The target is the bacterial very short patch repair endonuclease.

Target sequence: MADKLTKAARSALMSRVKQRHTAPELLIRSLLHRAGFRFRLHSPKLPGRPDIIFPGRRKVVFVHGCFWHGHDCRRGKAPSSNKRFWQKKISGNRLRDEQTIGRLKELGWESFIVWECETKEAEIITGKLAQFLE

Starting minibinder sequence: NEELEKEMADLEDQLEDFKERLRLSKRLLRFVRQNPDYREQVEEYKELIRALKSEIRHTRREMRRLRRRMRRARRRQ

The predicted pose of the binder on its target:
């Protein structure tokens, strides 16, 4: 708590800095579009601001950077320096991820996480997404 | 050599992500410095900026090391 901006401050900062879509996000959207799925990128105020939204299915997809969200893979390995700082930052992100998924579930939404490293295997991740969206 | 190229691509992706985060963090620091309500966060953003600069420098060093390894692998063929 002591190391967080207030909600109002964070919201104001993020609205003043145009949020960019990462290359992994753009790839996943392309794969979903080619697979015939319809989705939206602008949500009503859903917890966590999901990257991809399927309103009719009440399902959302998050595309997570492996380093920033602490995935158990090569890209998610601990940083080379400033280890205490990064551990605190990444642990905070992981806690927020868990809370967001829980809040979405309470609202009747199912969540799927695509890790950045999984985008390198397009056929595999497309199949997993298709199964999630059934 | 395929593994070396994959490792280089990973490092390039990481470098670009760190650079983009650094730009955002610098803008956020400017904002919190201008607003008395957020002065307590100034040191947090300064620390984040230092940590990102350190990771960028380290990533660039790793890319140089990898490039030398890739050159050696090509000469042996």
């Amino acid at each position: 708590m002591a190391d967080k901006l207030t909600k109002a401050a964070r919201s104001a900062l993020m609205s003043r800095v145009k949020q960019r879509h990462t290359a992994p996000e753009l790839l996943i959207r392309s794969l979903l579009h080619r697979a015939g799925f319809r989705f939206r990128l602008h949500s009503p105020k859903l917890p966590g601001r999901p990257d991809i939204i399927f309103p009719g299915r009440r399902k959302v997809v998050f595309v997570h950077g492996c380093f920033w969200h602490g995935h158990d893979c090569r890209r998610g390995k601990a940083p080379s320096s400033n280890k205490r700082f990064w551990q605190k930052k990444i642990s905070g992100n992981r806690l927020r991820d868990e809370q967001t998924i829980g809040r979405l579930k309470e609202l009747g939404w199912e969540s799927f996480i695509v890790w950045e490293c999984e985008t390198k295997e397009a056929e595999i991740i497309t199949g997993k997404l298709a199964q999630f969206l059934e | 050599n395929e593994e070396l190229e994959k490792e280089m691509a990973d490092l390039e992706d990481q470098l670009e992500d760190f650079k983009e985060r650094l730009r955002l963090s610098k803008r956020l620091l400017r904002f919190v410095r201008q607003n008395p309500d957020y002065r307590e966060q100034v040191e947090e953003y300064k620390e984040l900026i230092r940590a990102l600069k350190s990771e960028i420098r380290h990533t660039r060093r790793e890319m140089r090391r990898l490039r030398r390894r890739m050159r050696r692998a090509r000469r042996r063929q």

Every structure described here, like every gain, loss or neutral result, is a computational estimate rather than a measurement.

Problem: Is mutating the starting binder with D17L and R21N predicted to be harmful or helpful?

Solution: Harmful, apparently. On the binder's first helix, D17 hydrogen-bonds to target W68, and R21 lies against the same tryptophan. The variant cannot be placed reliably on the target, and either mutation could be responsible. The starting sequence remains the working design.

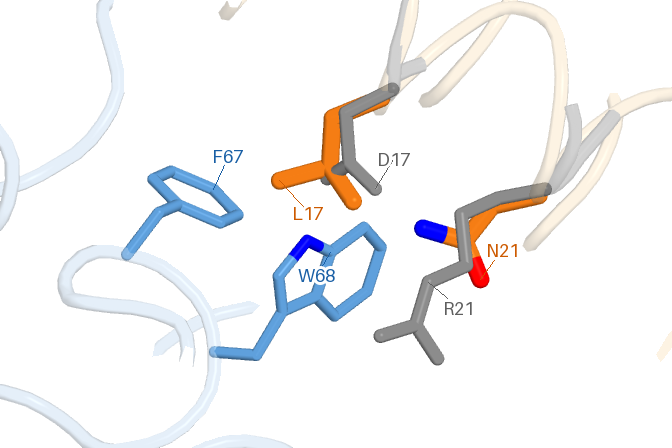
D17L and R21N overlaid on the starting pose near target F67 and W68, with old side chains gray, new ones orange and target residues blue. The close-ups each come from a single predicted structure, whose polar contacts are dashed; only those that persist from model to model count as bonds in the text.

Problem: Is predicted binding enhanced by the variant with D10H and E47D?

Solution: No, greatly diminished. Binder D10 forms a salt bridge with target R74, while binder E47 rests against target F85. No dependable pose emerges, but histidine removes a negative charge and aspartate shortens the reach toward F85, so both contacts may suffer.

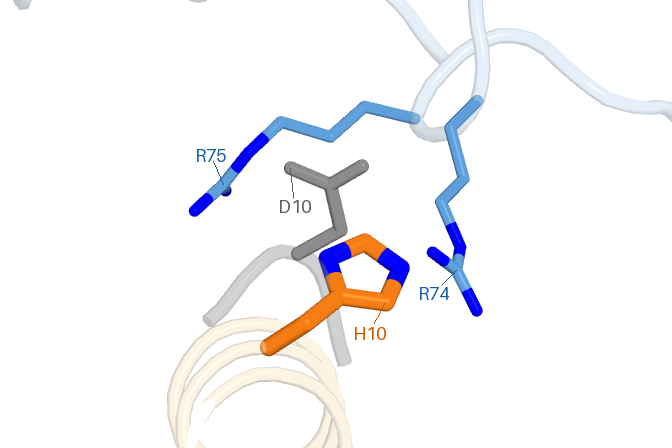
D10H beside target R74 and R75.

Problem: Classify the effect of D10E with D13S on computed affinity: enhancing, neutral or detrimental?

Solution: Detrimental. The two binder aspartates face a basic patch on the target, D10 pairing with R74 and D13 with R75 and K120. The new pose is uncertain. Glutamate keeps its charge, so the small, neutral serine is the likelier cause, though it is not tested alone.

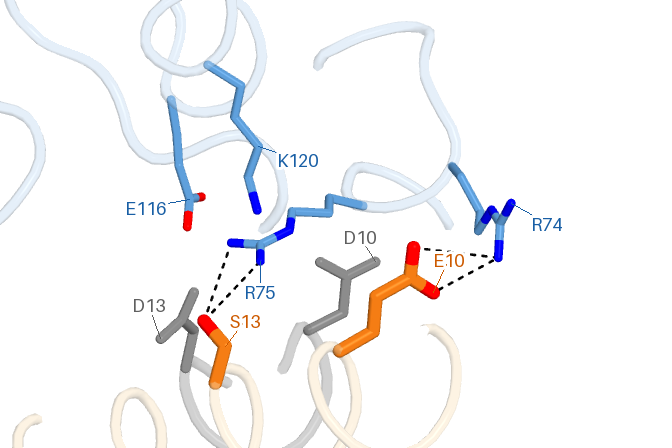
D10E and D13S with target R74, R75, E116 and K120.

Problem: Make a call on E20R with E55A: keep, cut or indifferent?

Solution: Keep; predicted binding improves. On the binder's second helix, E55 hydrogen-bonds to target S81 and leans on W86, whereas alanine sits against target P79. Binder position 20, previously without a stable contact, now grazes target Q19. Removing a charge beside an aromatic surface may outweigh the lost hydrogen bonds, but the credit cannot be divided. Both mutations enter the working design.

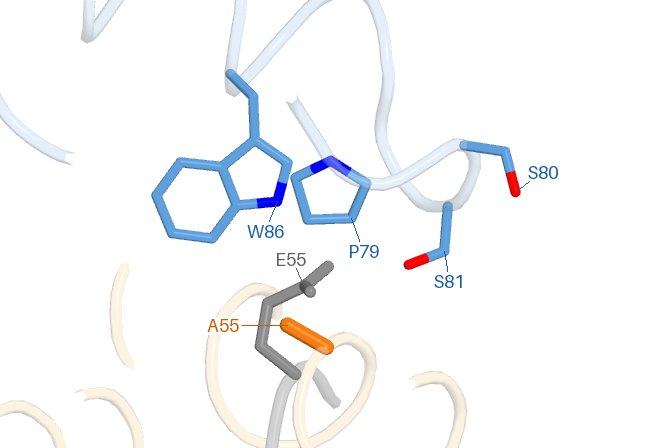
E55A among target P79, S80, S81 and W86.

Problem: In the model, is D13A with L48F harmful or helpful?

Solution: Harmful, apparently. Alanine gives up binder D13's salt bridges to target R75 and K120, along with its packing on R75. Binder F48 meets the same target residues as the leucine: W68, F85 and W86. The visible loss is at position 13, although the bulkier ring may also fit less well.

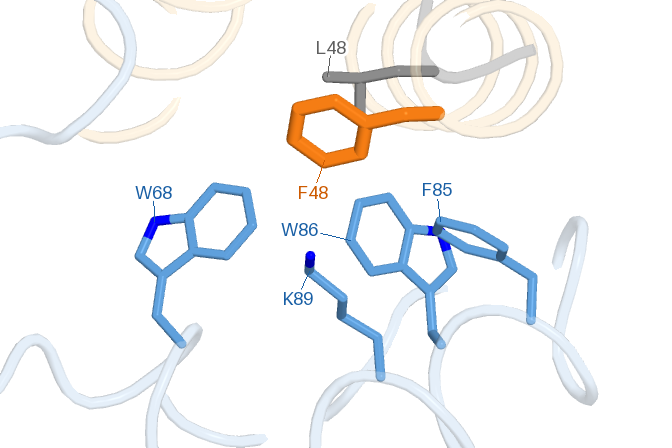
L48F with target W68, F85, W86 and K89.

Problem: Is binding expected to be enhanced by D17S with E40W?

Solution: No, sharply diminished. In the working design, binder D17 only brushes target Q19, and binder E40 scarcely reaches target A2 and D3. The variant has no trustworthy pose, and such faint contacts do not explain so large a drop.

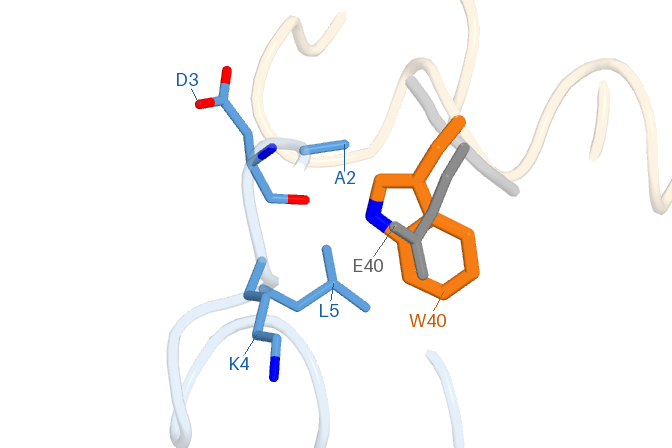
E40W overlaid on the earlier pose near target A2, D3, K4 and L5.

Problem: Is the effect of Y38F with A51S on predicted affinity enhancing, neutral or detrimental?

Solution: Strongly detrimental. Y38, in the binder's loop, covers target L5 and A9, and binder A51 nestles against target N82, F85 and W86. The model cannot settle on a placement for the variant. A polar hydroxyl may be unwelcome in alanine's snug site, but this pair does not separate that from the loss of tyrosine's hydroxyl.

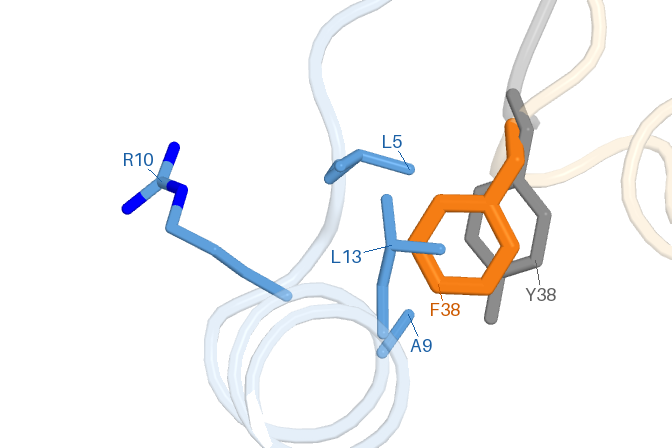
Y38F superimposed on the earlier pose beside target L5, A9, R10 and L13.

Problem: What is the call on Y38M with L48H: keep, cut or indifferent?

Solution: Cut; modelled binding is far worse. The binder loses the ring that lies on target L5 and A9, and a more polar histidine replaces the leucine facing target W68, F85 and W86. Both hydrophobic contacts plausibly weaken, though no reliable pose is available to show it.

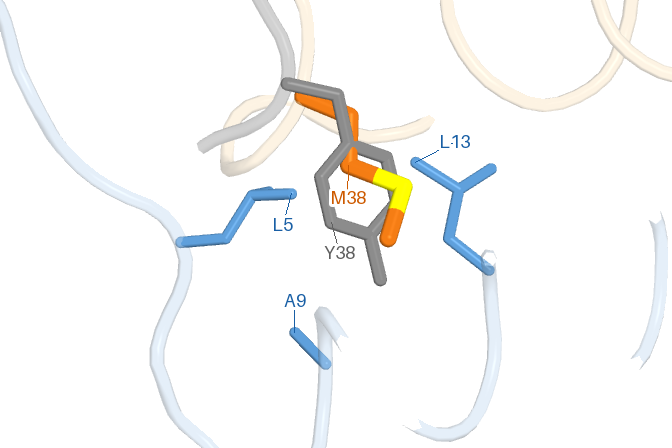
Y38M laid onto the earlier pose near target L5, A9 and L13.

Problem: Is E40K with E47W predicted to harm or help?

Solution: To harm, apparently. Lysine loses binder E40's marginal contact with target A2 and D3. Despite its size, tryptophan only skims target F85, where binder E47 packs, and binder Y38 also slips off target L5. A larger ring does not guarantee better packing.

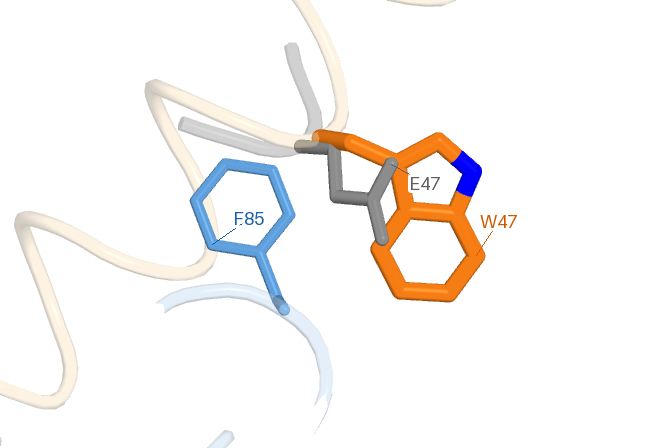
E47W next to target F85.

Problem: Does the variant with Q14R and D17M enhance computed binding?

Solution: Yes, greatly. Binder Q14 hardly reaches target F67, R75 and K77, but arginine lies along F67 and hydrogen-bonds to the backbone of the other two. Binder M17 trades aspartate's faint contact with target Q19 for packing against target F67 and W68. Long, flexible side chains seem to suit these aromatics, and the two mutations join the working design together.

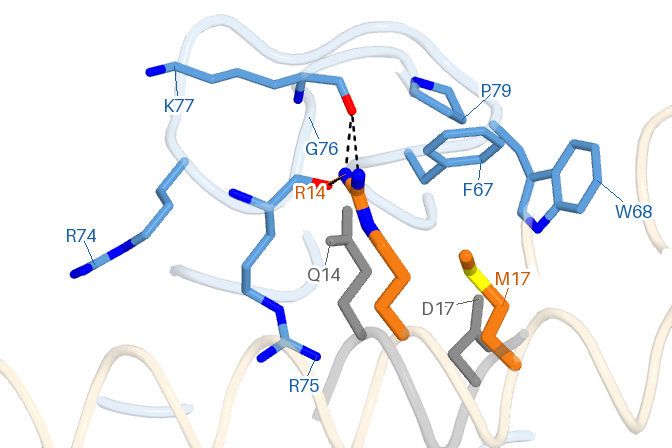
Q14R and D17M with target F67, W68, R75 and K77.

Problem: Classify the predicted effect of R14K with F31E: enhancing, neutral or detrimental?

Solution: Neutral. Binder K14 keeps the backbone hydrogen bond to target K77, loses the one to R75, and packs against R75 instead of F67. Binder position 31 exchanges packing on target A9 for a salt bridge with target R16. Gains and losses may cancel, and the working design is unchanged.

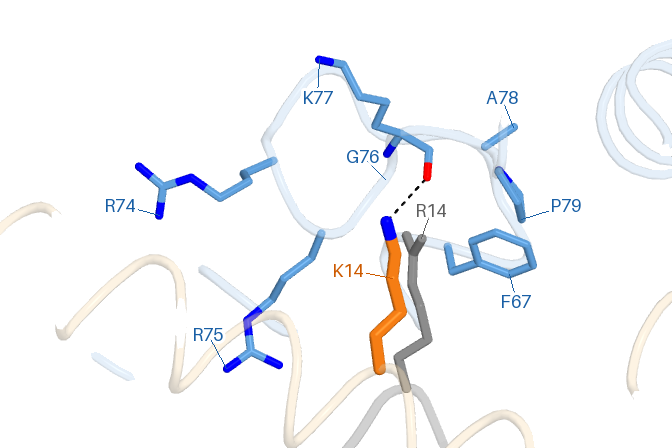
R14K near target F67, R75 and K77.

Problem: Make a call on E3D with L48M: keep, cut or indifferent?

Solution: Indifferent; predicted binding is flat. Neither acid at binder position 3 holds a steady contact here. Methionine preserves leucine's packing on target F85 and W86 and also reaches K89, suggesting that the site accepts another flexible hydrophobic residue. Neither mutation is retained.

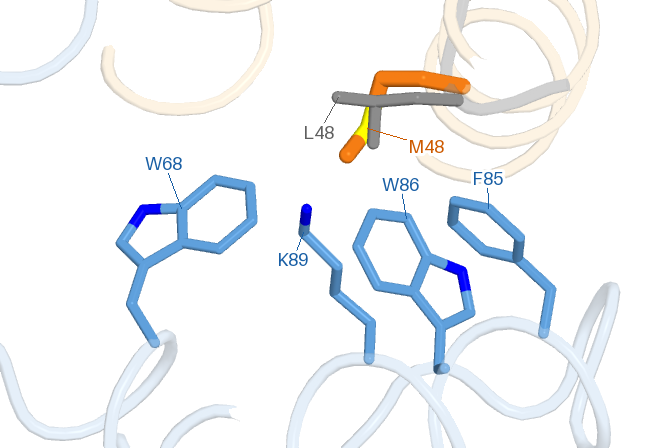
L48M with target W68, F85, W86 and K89.

Problem: Is R27Q with Y38F harmful or helpful to modelled binding?

Solution: Neither, apparently, so both are left out. Glutamine removes a positive charge close to target R16. Binder F38 loses tyrosine's hydrogen bonds to the backbone of target L5 and T6, but packs against L5, A9 and L13. This tolerance points toward A51S as the trouble in the earlier Y38F variant, although the surrounding sequence differs.

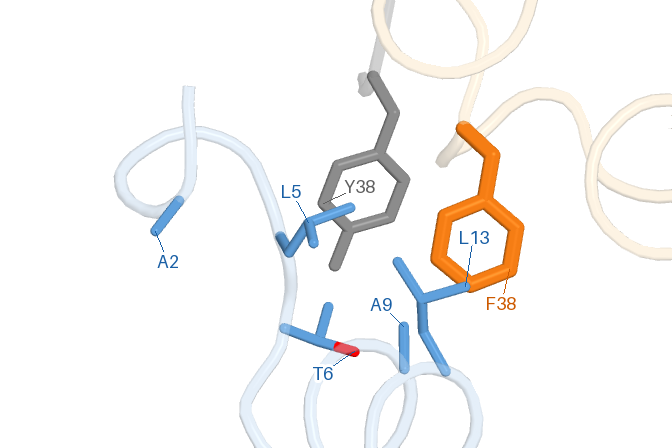
Y38F beside target L5, T6, A9 and L13.

Problem: Is predicted binding enhanced by L24Q with H58T?

Solution: Yes, enhanced. Binder L24 has no stable target contact, whereas glutamine hydrogen-bonds to the backbone of target V17. Threonine gives up binder H58's hydrogen bond to target S80 and only brushes S80 and S81. Binder L28 and F31 also settle against target R16. The new backbone bond is a plausible contributor, and both mutations are carried forward.

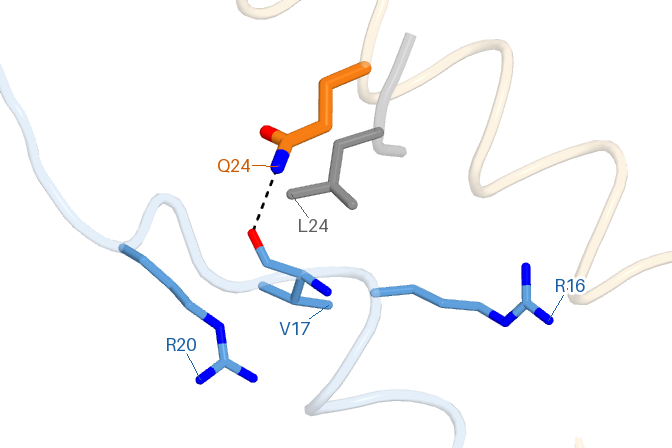
L24Q with target R16, V17 and R20.

Problem: Classify the effect of E3Q with D13H on expected affinity: enhancing, neutral or detrimental?

Solution: Neutral. Glutamine drops the salt bridge that binder E3 now makes with target R74. Binder H13 loses aspartate's bridges to target R75 and K120, yet still lies against R75 and adds a hydrogen bond to target E116. That may supply compensation that alanine and serine lack. The working design stays as it is.

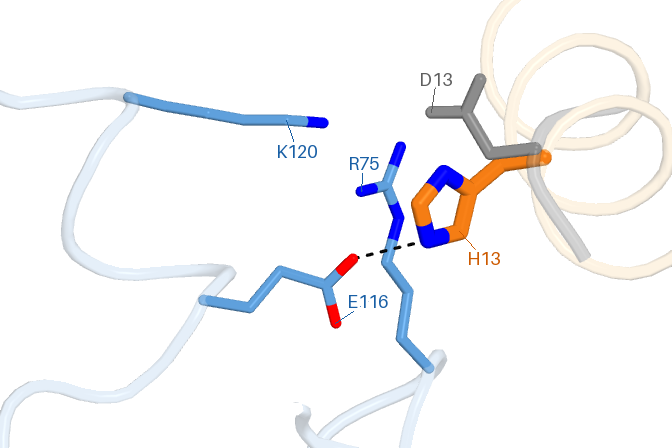
D13H among target R75, E116 and K120.

Problem: Keep, cut or indifferent: which fits E7D with L52I?

Solution: Indifferent; computed binding holds level. Binder position 7 switches from packing against target R74 to a salt bridge with it, and isoleucine contacts target W86 as binder L52 does. These conservative mutations keep their partners, and neither is adopted.

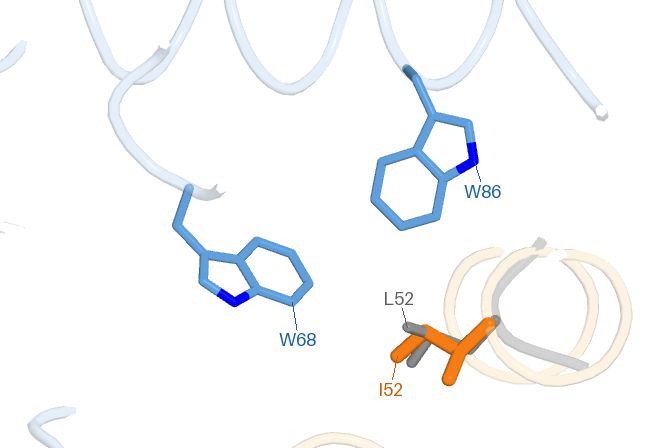
L52I near target W68 and W86.

Problem: Is R21Y with T58S predicted to be harmful or helpful?

Solution: Very harmful, apparently. Tyrosine adds target F67 to binder R21's contact with W68, and serine turns a glancing contact with target S80 into a hydrogen bond. However, the whole binder shifts. Its D10 and D13 lose packing on target R75, D10 loses its salt bridge there, and binder R20 comes close to that like charge. The disruption probably outweighs the local gains.

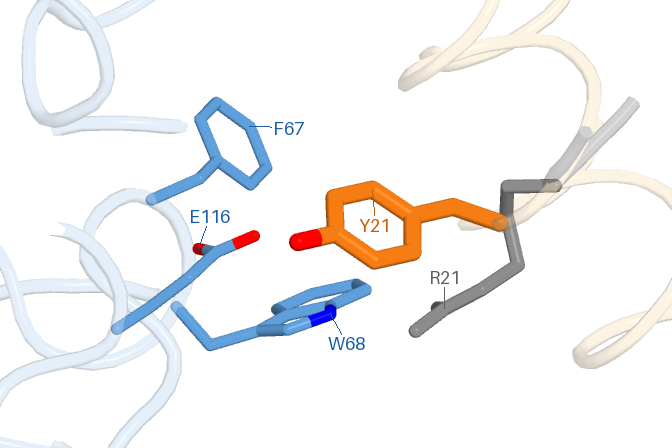
R21Y with target F67, W68 and E116.

The best design overall carries Q14R, D17M, E20R, L24Q, E55A and H58T. It has a confidently modelled interface and is predicted to bind far better than the starting binder.

Final sequence: NEELEKEMADLEDRLEMFKRRLRQSKRLLRFVRQNPDYREQVEEYKELIRALKSAIRTTRREMRRLRRRMRRARRRQ

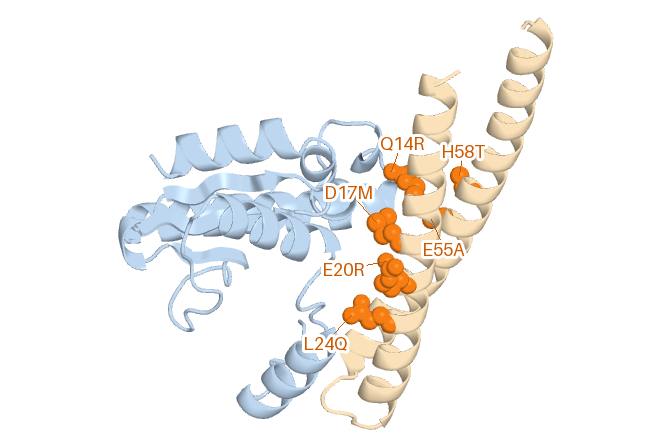
The whole final complex, with the target pale blue, the binder pale orange and the mutated side chains as orange spheres.

The predictions favor a binder that covers this target's aromatic residues closely. Target F67 and W68 suit long side chains, supplied by binder R14, M17, F18 and R21. Target F85 and W86 suit leucine or methionine at binder position 48, alanine at 51 and leucine or isoleucine at 52, with binder E47 alongside and a small A55 against target P79.

Around that core, the models favor acidic binder D10 and D13 facing target R74, R75 and K120, though histidine appears acceptable at 13. They also favor an aromatic ring at binder position 38 over target L5, A9 and L13, and side chains that hydrogen-bond to the target backbone, as binder R14 and Q24 do.

What to avoid is less certain, because every mutation comes with a partner. The predictions disfavor variants that put polar residues at binder positions 48 or 51, shrink D13, replace D10, E47 or R21, or bring a positive charge up against the side chain of target R75.